# Reading a Nanobody Interface on a DUF952 Protein, One Edit at a Time

## The target and its site

The target is a DUF952 domain-containing protein from the Microgenomates group, and the sequence here may be only one domain of it. DUF stands for "domain of unknown function". The binder is a nanobody, a single antibody domain that reaches its target mainly through three loops, CDR1, CDR2 and CDR3. Structures and binding effects alike are computed here, not measured, so every gain or loss below is a prediction.

Target sequence: MKVFHLVRKDDWEKRKDLEYYAPPSLEREGFIHCSTVGQVLATASRRFSGVTDLLILIVNSDKVPTEIVYEDLRGTGEKHPHIYGPLSREAIEKVIAFLCDKDGEFTSLPIELDKYD

Starting nanobody: QVQLQESGGGLVQPGGSLRLSCAASGFTRGIHEFGWFRQAPGKEREFVAASNKFFRITNYADSVKGRFTISTDNAKNTVYLQMNSLNSGDTAVYYCAAGYFTLVIRVRPEEYKYWGQGTQVTVSS

Predicted structure:
């Protein structure tokens, strides 16, 4: 099963050559924020509106040795996958660009994600 | 969110041993690092030992290497400090600390998010 993590290119570039990927949320909140494939557009529009350098990390959950918990810690009414540990390089199956339109809105998924519907 | 409670302090003779315990409760799922610190009267809080759960590595202050051992019991959400060959320089209040994941073991007090209230260890002849 795959889960999807959104990150800005500059933040990824700082961390891509380390043995483990550990975004700031892991230290601050205790987990990595992820989405199901169906949640990616709404999450991108909500959190990253207007960001022109957004990336999607395709995470293979079978390669994650720590807990992945589908939960709604903020009470929004929707559960999202949270990864309670860093990601090894092999857990990150692919990194793809995620472009917004000229108005900064994310309206369609990259074609590479069609096979995960 | 995370509460830490130390126990096991007390009075001990030089050369003796004590085992400190620190029980974690609350939202413990994200905790990946435990540390022990100590503070003697009139001194700054100093690093004693730390353990990282994910990497399964430990770090010790030079003054305690070979005498103190940090360990964990994940089923009980508890971290321990076994203190052997105690001397008067080990007299202090000992504090348990906890934090979320980090790539590098923390050795400074300001790097830890959660703290216990401390337990007194007194080594006297």

Residues are numbered sequentially along each chain as shown, not by an antibody scheme.

The target's site mixes greasy and charged surface. Tyr20, Ala22, Leu26, Tyr84 and Pro86 offer hydrophobic contact, while Glu27, Glu67 and Glu71 carry negative charge. In the starting model, the binder's Phe27 and Arg29 (CDR1) lie near Tyr84, with Arg29 also pairing with Glu67 and Glu71. Phe54 and Phe55 (CDR2) cover Tyr20. CDR3 supplies Tyr100, against target residues 27 to 30, and Phe101, against Ala22, Leu26 and Pro86. Which of these contacts can be altered?

## The greasy patch of Ala22, Leu26 and Pro86

Start with a mutant that touches two loops. In the binder's CDR1, Phe27 to Met and Gly30 to Met; in CDR3, Phe101 to Trp. Can a larger ring and two flexible side chains serve as well?

Predicted affinity decreases, and the incumbent stays. Trp101 still rests on the target's Ala22, Leu26 and Pro86, and Met30 gains contact with the target's own Gly30 and Tyr84. But Met27 gives up Phe27's packing on Tyr84 for a faint touch on Leu73. Elsewhere, Leu103 loses Ala22 and Lys113 loses its hydrogen bond to the backbone of Arg28. Lost contact probably matters here, though three edits together cannot say whose fault it is.

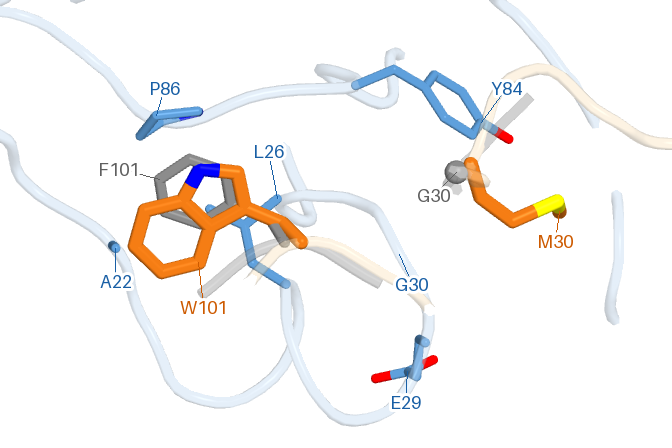
The edits Phe101 to Trp and Gly30 to Met near target residues Ala22, Leu26, Gly30, Tyr84 and Pro86, with the old side chains gray, the new ones orange and the target's residues blue. Only one of the repeated predictions is pictured each time, with dashes for its possible hydrogen bonds; only those that persist from model to model count as bonds in the text.

Now take position 101 alone, Phe101 to Asn. What does a small polar side chain do there?

Predicted affinity decreases sharply, so the incumbent is kept. Of the three target residues Phe101 packs against, Asn101 holds only Pro86. Thr102 next door picks up contact with Glu27, which evidently doesn't compensate. The likely reason is that a polar amide is a poor partner for a hydrophobic patch.

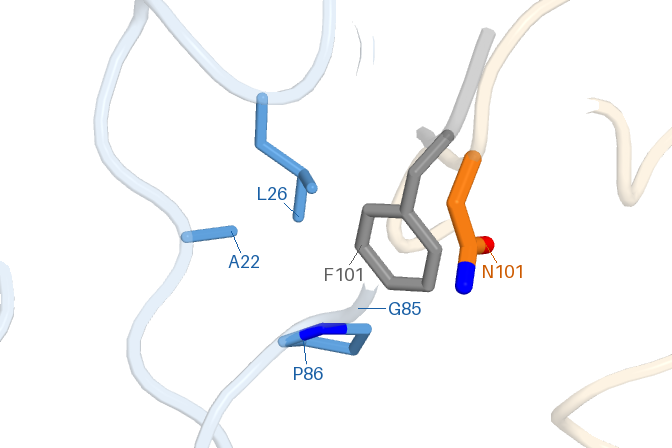
The edit Phe101 to Asn beside target residues Ala22, Leu26, Gly85 and Pro86.

Two positions further along CDR3, try Leu103 to Tyr, along with Ile57 to Thr in CDR2 and Glu111 to Gln in CDR3. Does the trio help?

Here predicted affinity increases, and the mutant becomes the incumbent. Leu103 packs on Ala22; Tyr103 packs instead on Leu18 and Tyr20, and its side chain hydrogen-bonds to the backbone of Tyr20. A tyrosine can offer both a ring and a hydroxyl, which may account for some of the gain. Positions 57 and 111 have no steady target contact before or after, but their share remains unknown.

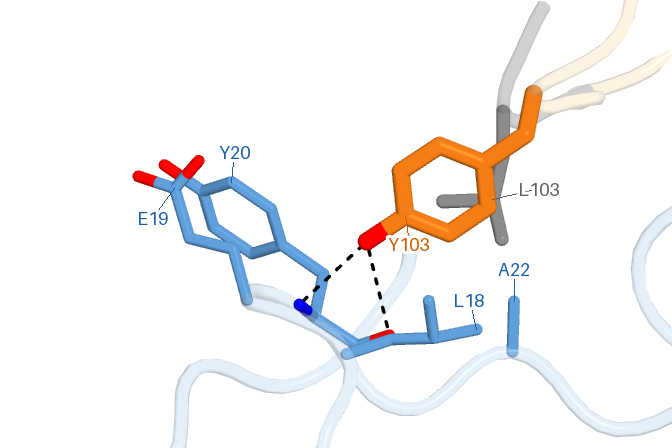
The edit Leu103 to Tyr beside target residues Leu18, Glu19, Tyr20 and Ala22.

Back at position 101, if asparagine is too polar, what about a greasy residue without a ring, Phe101 to Ile?

Predicted affinity again decreases by a large margin, leaving the incumbent in place. Ile101 keeps Leu26 and Pro86 but loses Ala22, and Phe27 over in CDR1 loses its packing on Leu73 and Tyr84. Hydrophobic character alone seems not to be enough; isoleucine is smaller than phenylalanine and has no aromatic face.

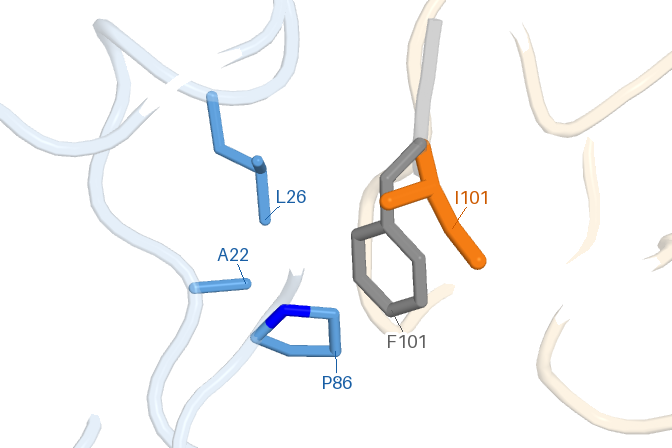
The edit Phe101 to Ile beside target residues Ala22, Leu26 and Pro86.

## Tyr20 and its neighbours, reached from CDR2 and CDR3

Consider three aromatic residues at once: Phe54 to Ser in CDR2, with Tyr100 to Ser and Tyr103 to Phe in CDR3. How much can be trimmed?

Predicted affinity decreases greatly, and the incumbent survives. In that incumbent, Phe54 packs on Tyr20, Thr66 and Pro86, Tyr100 on target residues 27 to 30, and Tyr103 on Leu18 and Tyr20. The mutant's placement is too uncertain for its new contacts to be read. Swapping two large rings for small polar serines plausibly removes much hydrophobic contact, but the loss can't be divided among the three edits.

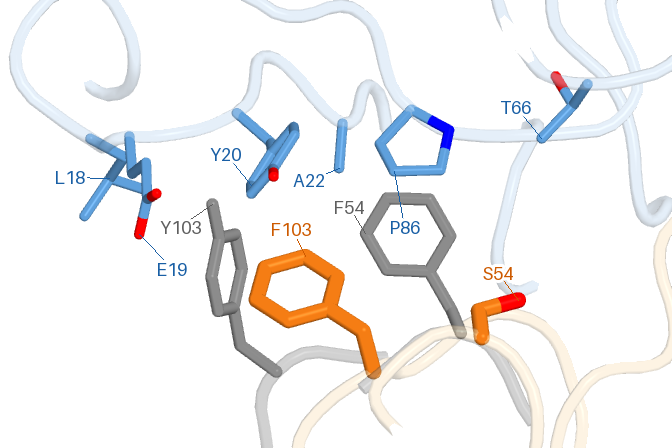
The edits Tyr103 to Phe and Phe54 to Ser, laid onto the earlier design's pose, near target residues Leu18, Tyr20, Ala22, Thr66 and Pro86.

Next, all in CDR3: Thr102 to Ser, Tyr103 to Leu and Gln111 to Glu. Two of these restore starting residues. Does the earlier gain vanish with them?

Predicted affinity stays about level, so the incumbent is retained. Leu103 returns to Ala22, giving up Leu18, Tyr20 and the hydrogen bond. Ser102, like Thr102, only grazes Glu27, and position 111 still has no steady contact. The contacts don't explain why losing Tyr103 costs so little here; one edit may be offsetting another. The case for tyrosine is therefore still open.

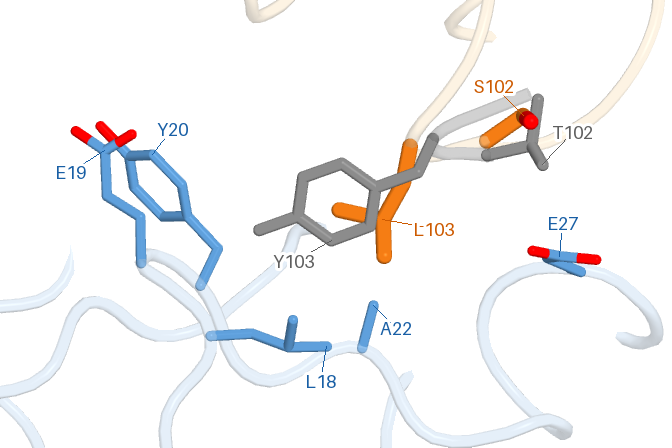
The edits Tyr103 to Leu and Thr102 to Ser near target residues Leu18, Tyr20, Ala22 and Glu27.

## The helix end, Glu27 to Gly30

What does the hydroxyl of Tyr100 contribute? One mutant removes it with Tyr100 to Phe, while also making Gly99 to Ala in CDR3 and Asn52 to His in CDR2.

Predicted affinity increases, and all three edits are carried forward. Phe100 packs on the same Glu27, Arg28, Glu29 and Gly30 as Tyr100, which suggests that the ring matters more than the hydroxyl. Residues 52 and 99 have no steady target contact in either version. Arg29 even loses its salt bridge with Glu71, so the contact list does not show where the gain comes from.

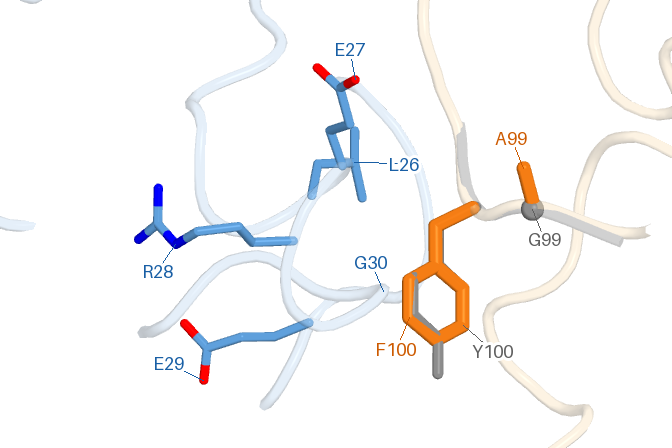
The edits Tyr100 to Phe and Gly99 to Ala near target residues Leu26, Glu27, Arg28, Glu29 and Gly30.

Between the two busy positions 101 and 103 sits Thr102. What if its side chain is removed altogether, Thr102 to Gly?

Again predicted affinity increases, this time from a single edit, and Gly102 joins the incumbent. Yet the contacts only shrink: the slight touch on Glu27 goes, Phe27 loses Leu73, and Tyr103 loses its packing on Tyr20. They don't explain the gain. Glycine does allow a backbone more freedom, and that might help the loop settle, but this is a guess.

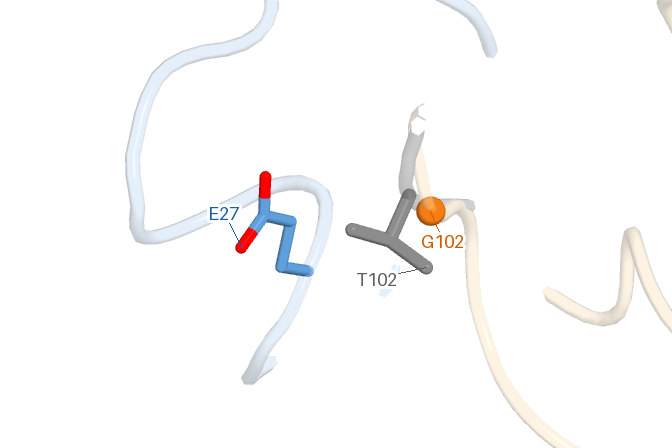
The edit Thr102 to Gly beside target residue Glu27.

## The acidic patch under CDR1

Turn to Arg29, in CDR1. One mutant combines Arg29 to Pro with Phe55 to Met in CDR2 and Phe101 to Ala in CDR3. Can the interface absorb all three?

Predicted affinity decreases heavily; the incumbent holds. Before the edits, Arg29 packs on Glu67, Val69 and Tyr84 and forms a salt bridge with Glu67, Phe55 covers Tyr20, and Phe101 fills its usual place. Afterwards the pose is too unsure to interpret. Proline has no charge to offer Glu67, a probable part of the cost, but the edits are not separated.

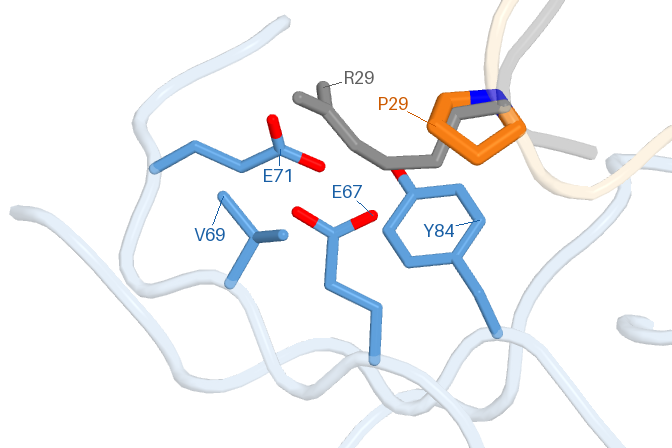
The edit Arg29 to Pro, laid onto the earlier design's pose, near target residues Glu67, Val69, Glu71 and Tyr84.

Suppose only that arginine changes, and mildly, Arg29 to Gln. Is a hydrogen bond a fair substitute for a salt bridge?

Apparently not, since predicted affinity decreases and the incumbent remains. Gln29 does hydrogen-bond to Glu67 and still packs on Tyr84, but contact with Val69 is gone, and Phe27 loses Phe31. A neutral side chain probably answers the negative Glu67 less well than a positive one.

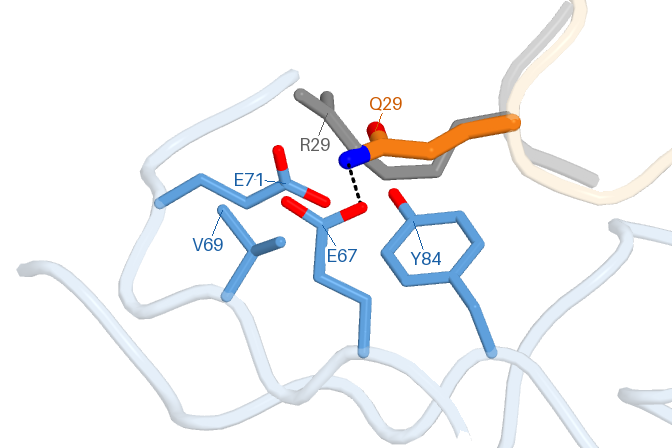
The edit Arg29 to Gln beside target residues Glu67, Val69, Glu71 and Tyr84.

## CDR3 revisited, from 100 to 107

Position 100 has now held two aromatic residues. Does it need a ring, or would Phe100 to Leu do?

Predicted affinity decreases, and Phe100 stays. Leu100 packs on the same four residues, Glu27 to Gly30, so the list of neighbours shows no difference. The inference is that leucine, smaller and not aromatic, covers them less fully.

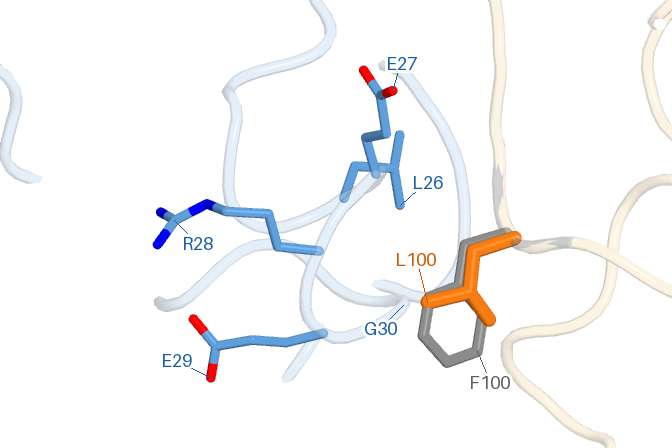
The edit Phe100 to Leu beside target residues Leu26, Glu27, Arg28, Glu29 and Gly30.

What of a CDR3 residue that faces no target at all? The edit is Val107 to Thr.

Predicted affinity is essentially unchanged, and the incumbent is kept. Neither side chain has a steady target contact, which fits the flat result.

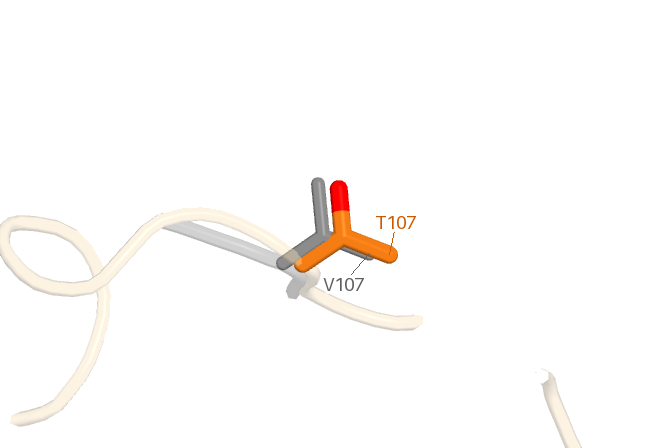
The edit Val107 to Thr, with no target residue close enough to be drawn.

Position 103 returns in company: Tyr103 to Leu, with Phe34 to Tyr in CDR1 and His52 to Asn in CDR2. Is leucine still tolerated?

This time predicted affinity decreases, and the incumbent stands. Tyr103 now packs on Leu18 and Ala22 and hydrogen-bonds to the backbone of Tyr20 and Ala22; Leu103 keeps only Ala22. The binder's Arg106 gains a salt bridge with Glu27, without rescuing the total. Lost hydrogen bonding is a reasonable suspect, though positions 34 and 52, which lack steady contacts, changed too.

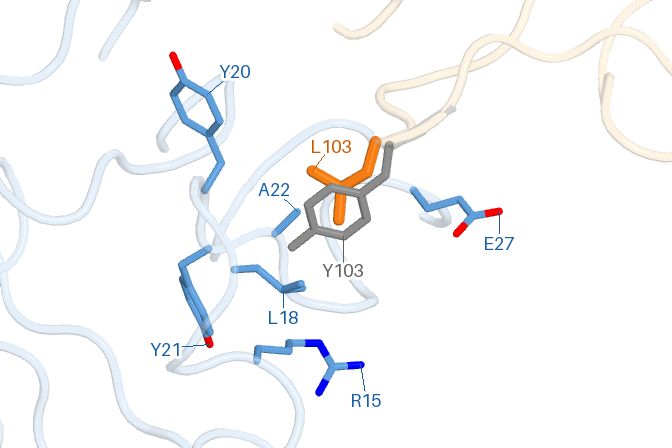
The edit Tyr103 to Leu near target residues Leu18, Tyr20, Ala22 and Glu27.

## CDR2's ring, and a last look at 101 and 103

In CDR2, Phe54 has so far changed only alongside others. What does Phe54 to Leu do by itself?

Predicted affinity decreases, so the phenylalanine stays. Leu54 keeps Tyr20 and Pro86 but loses Thr66, consistent with a smaller side chain covering less surface.

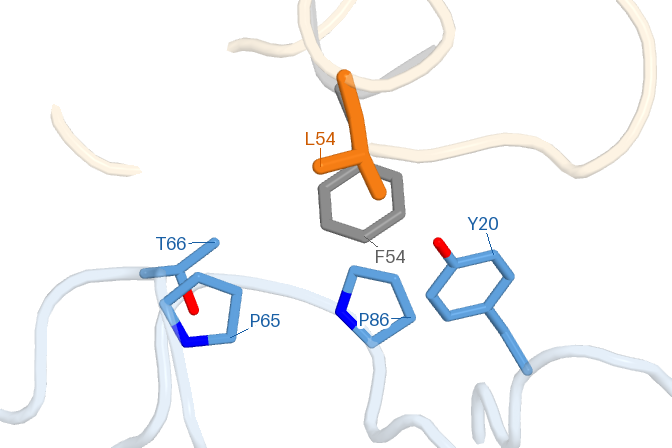
The edit Phe54 to Leu beside target residues Tyr20, Pro65, Thr66 and Pro86.

And Tyr103 alone, cut back by Tyr103 to Ala?

Predicted affinity decreases here too, with the incumbent unchanged. Ala103 has no steady target contact, so the packing on Leu18 and Ala22 and both hydrogen bonds disappear. Arg106 again gains its salt bridge with Glu27, and again that is not enough. With one edit, the loss belongs to position 103: alanine is too small and has no hydroxyl.

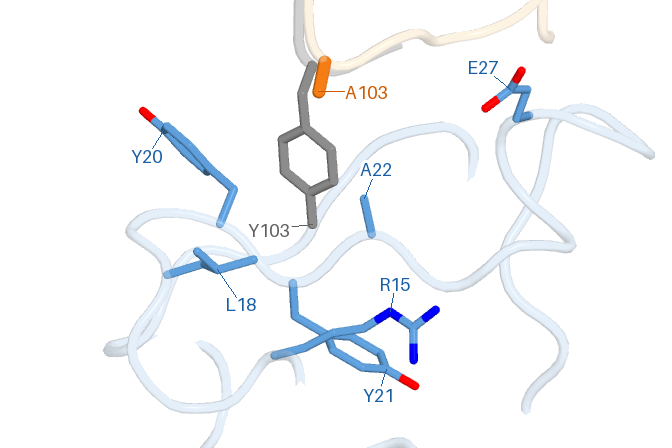
The edit Tyr103 to Ala near target residues Leu18, Tyr20, Ala22 and Glu27.

One more mutant joins Arg29 to Lys and Gly30 to Tyr in CDR1 with Phe101 to Met in CDR3. Does keeping the positive charge at 29 carry the group?

It does not: predicted affinity decreases by a wide margin, and the incumbent is untouched. The pose can't be trusted, so no new contacts can be named. Methionine's lack of a ring at 101 is one plausible cause, but lysine and Tyr30 may contribute.

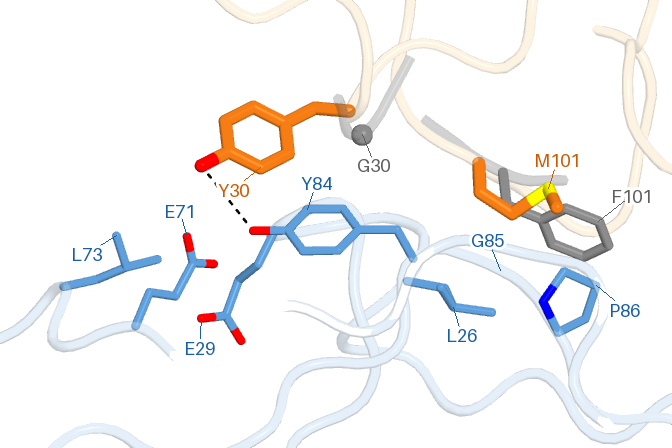
The edits Phe101 to Met and Gly30 to Tyr near target residues Leu26, Glu29, Leu73, Tyr84 and Pro86.

The overall best is thus the design that took in Gly102, with a predicted affinity far above the start's. It differs from the start by His52, Thr57, Ala99, Phe100, Gly102, Tyr103 and Gln111.

Best design: QVQLQESGGGLVQPGGSLRLSCAASGFTRGIHEFGWFRQAPGKEREFVAASHKFFRTTNYADSVKGRFTISTDNAKNTVYLQMNSLNSGDTAVYYCAAAFFGYVIRVRPEQYKYWGQGTQVTVSS

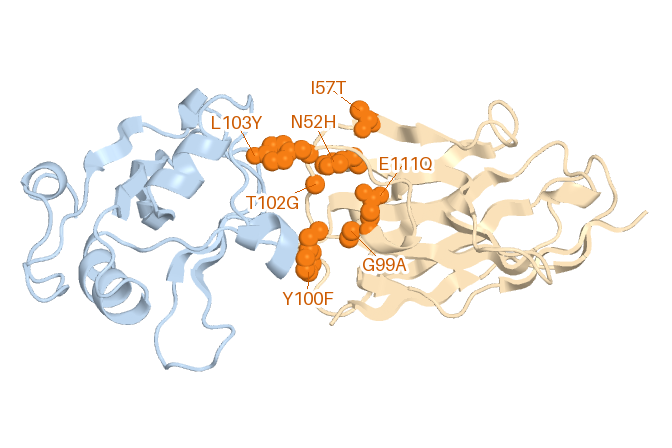
The whole complex, target pale blue and binder pale orange, with the side chains that differ from the start as orange spheres.

## What this target wants from a binder

The predictions favor an aromatic core. Position 101 is the most demanding: phenylalanine suits Ala22, Leu26 and Pro86, while asparagine and isoleucine each cost a great deal alone. Tryptophan, alanine and methionine fall short only in combinations, so their own cost is unsettled. Position 100 favors a ring over leucine against Glu27 to Gly30, and position 54 favors phenylalanine over leucine against Tyr20, Thr66 and Pro86.

Position 103 favors tyrosine, which packs and hydrogen-bonds around Leu18 to Ala22. Alanine is clearly worse; leucine is less certain, level in one combination and worse in another. Position 29 favors arginine facing Glu67, as glutamine loses ground alone, while lysine and proline are tested only in company. Phe27 and Phe55 look useful, but they too change only in groups.

At 102, glycine is favored for reasons the contacts don't reveal, and 107 accepts valine or threonine. The credit due to 52, 57, 99 and 111 is unresolved. Lys113, which hydrogen-bonds to the backbone of Arg28, is never varied.

What the predictions advise against is putting small or polar side chains in the greasy patch, giving up the positive charge opposite Glu67, or counting on a new salt bridge from Arg106 to Glu27 to repay the loss of Tyr103.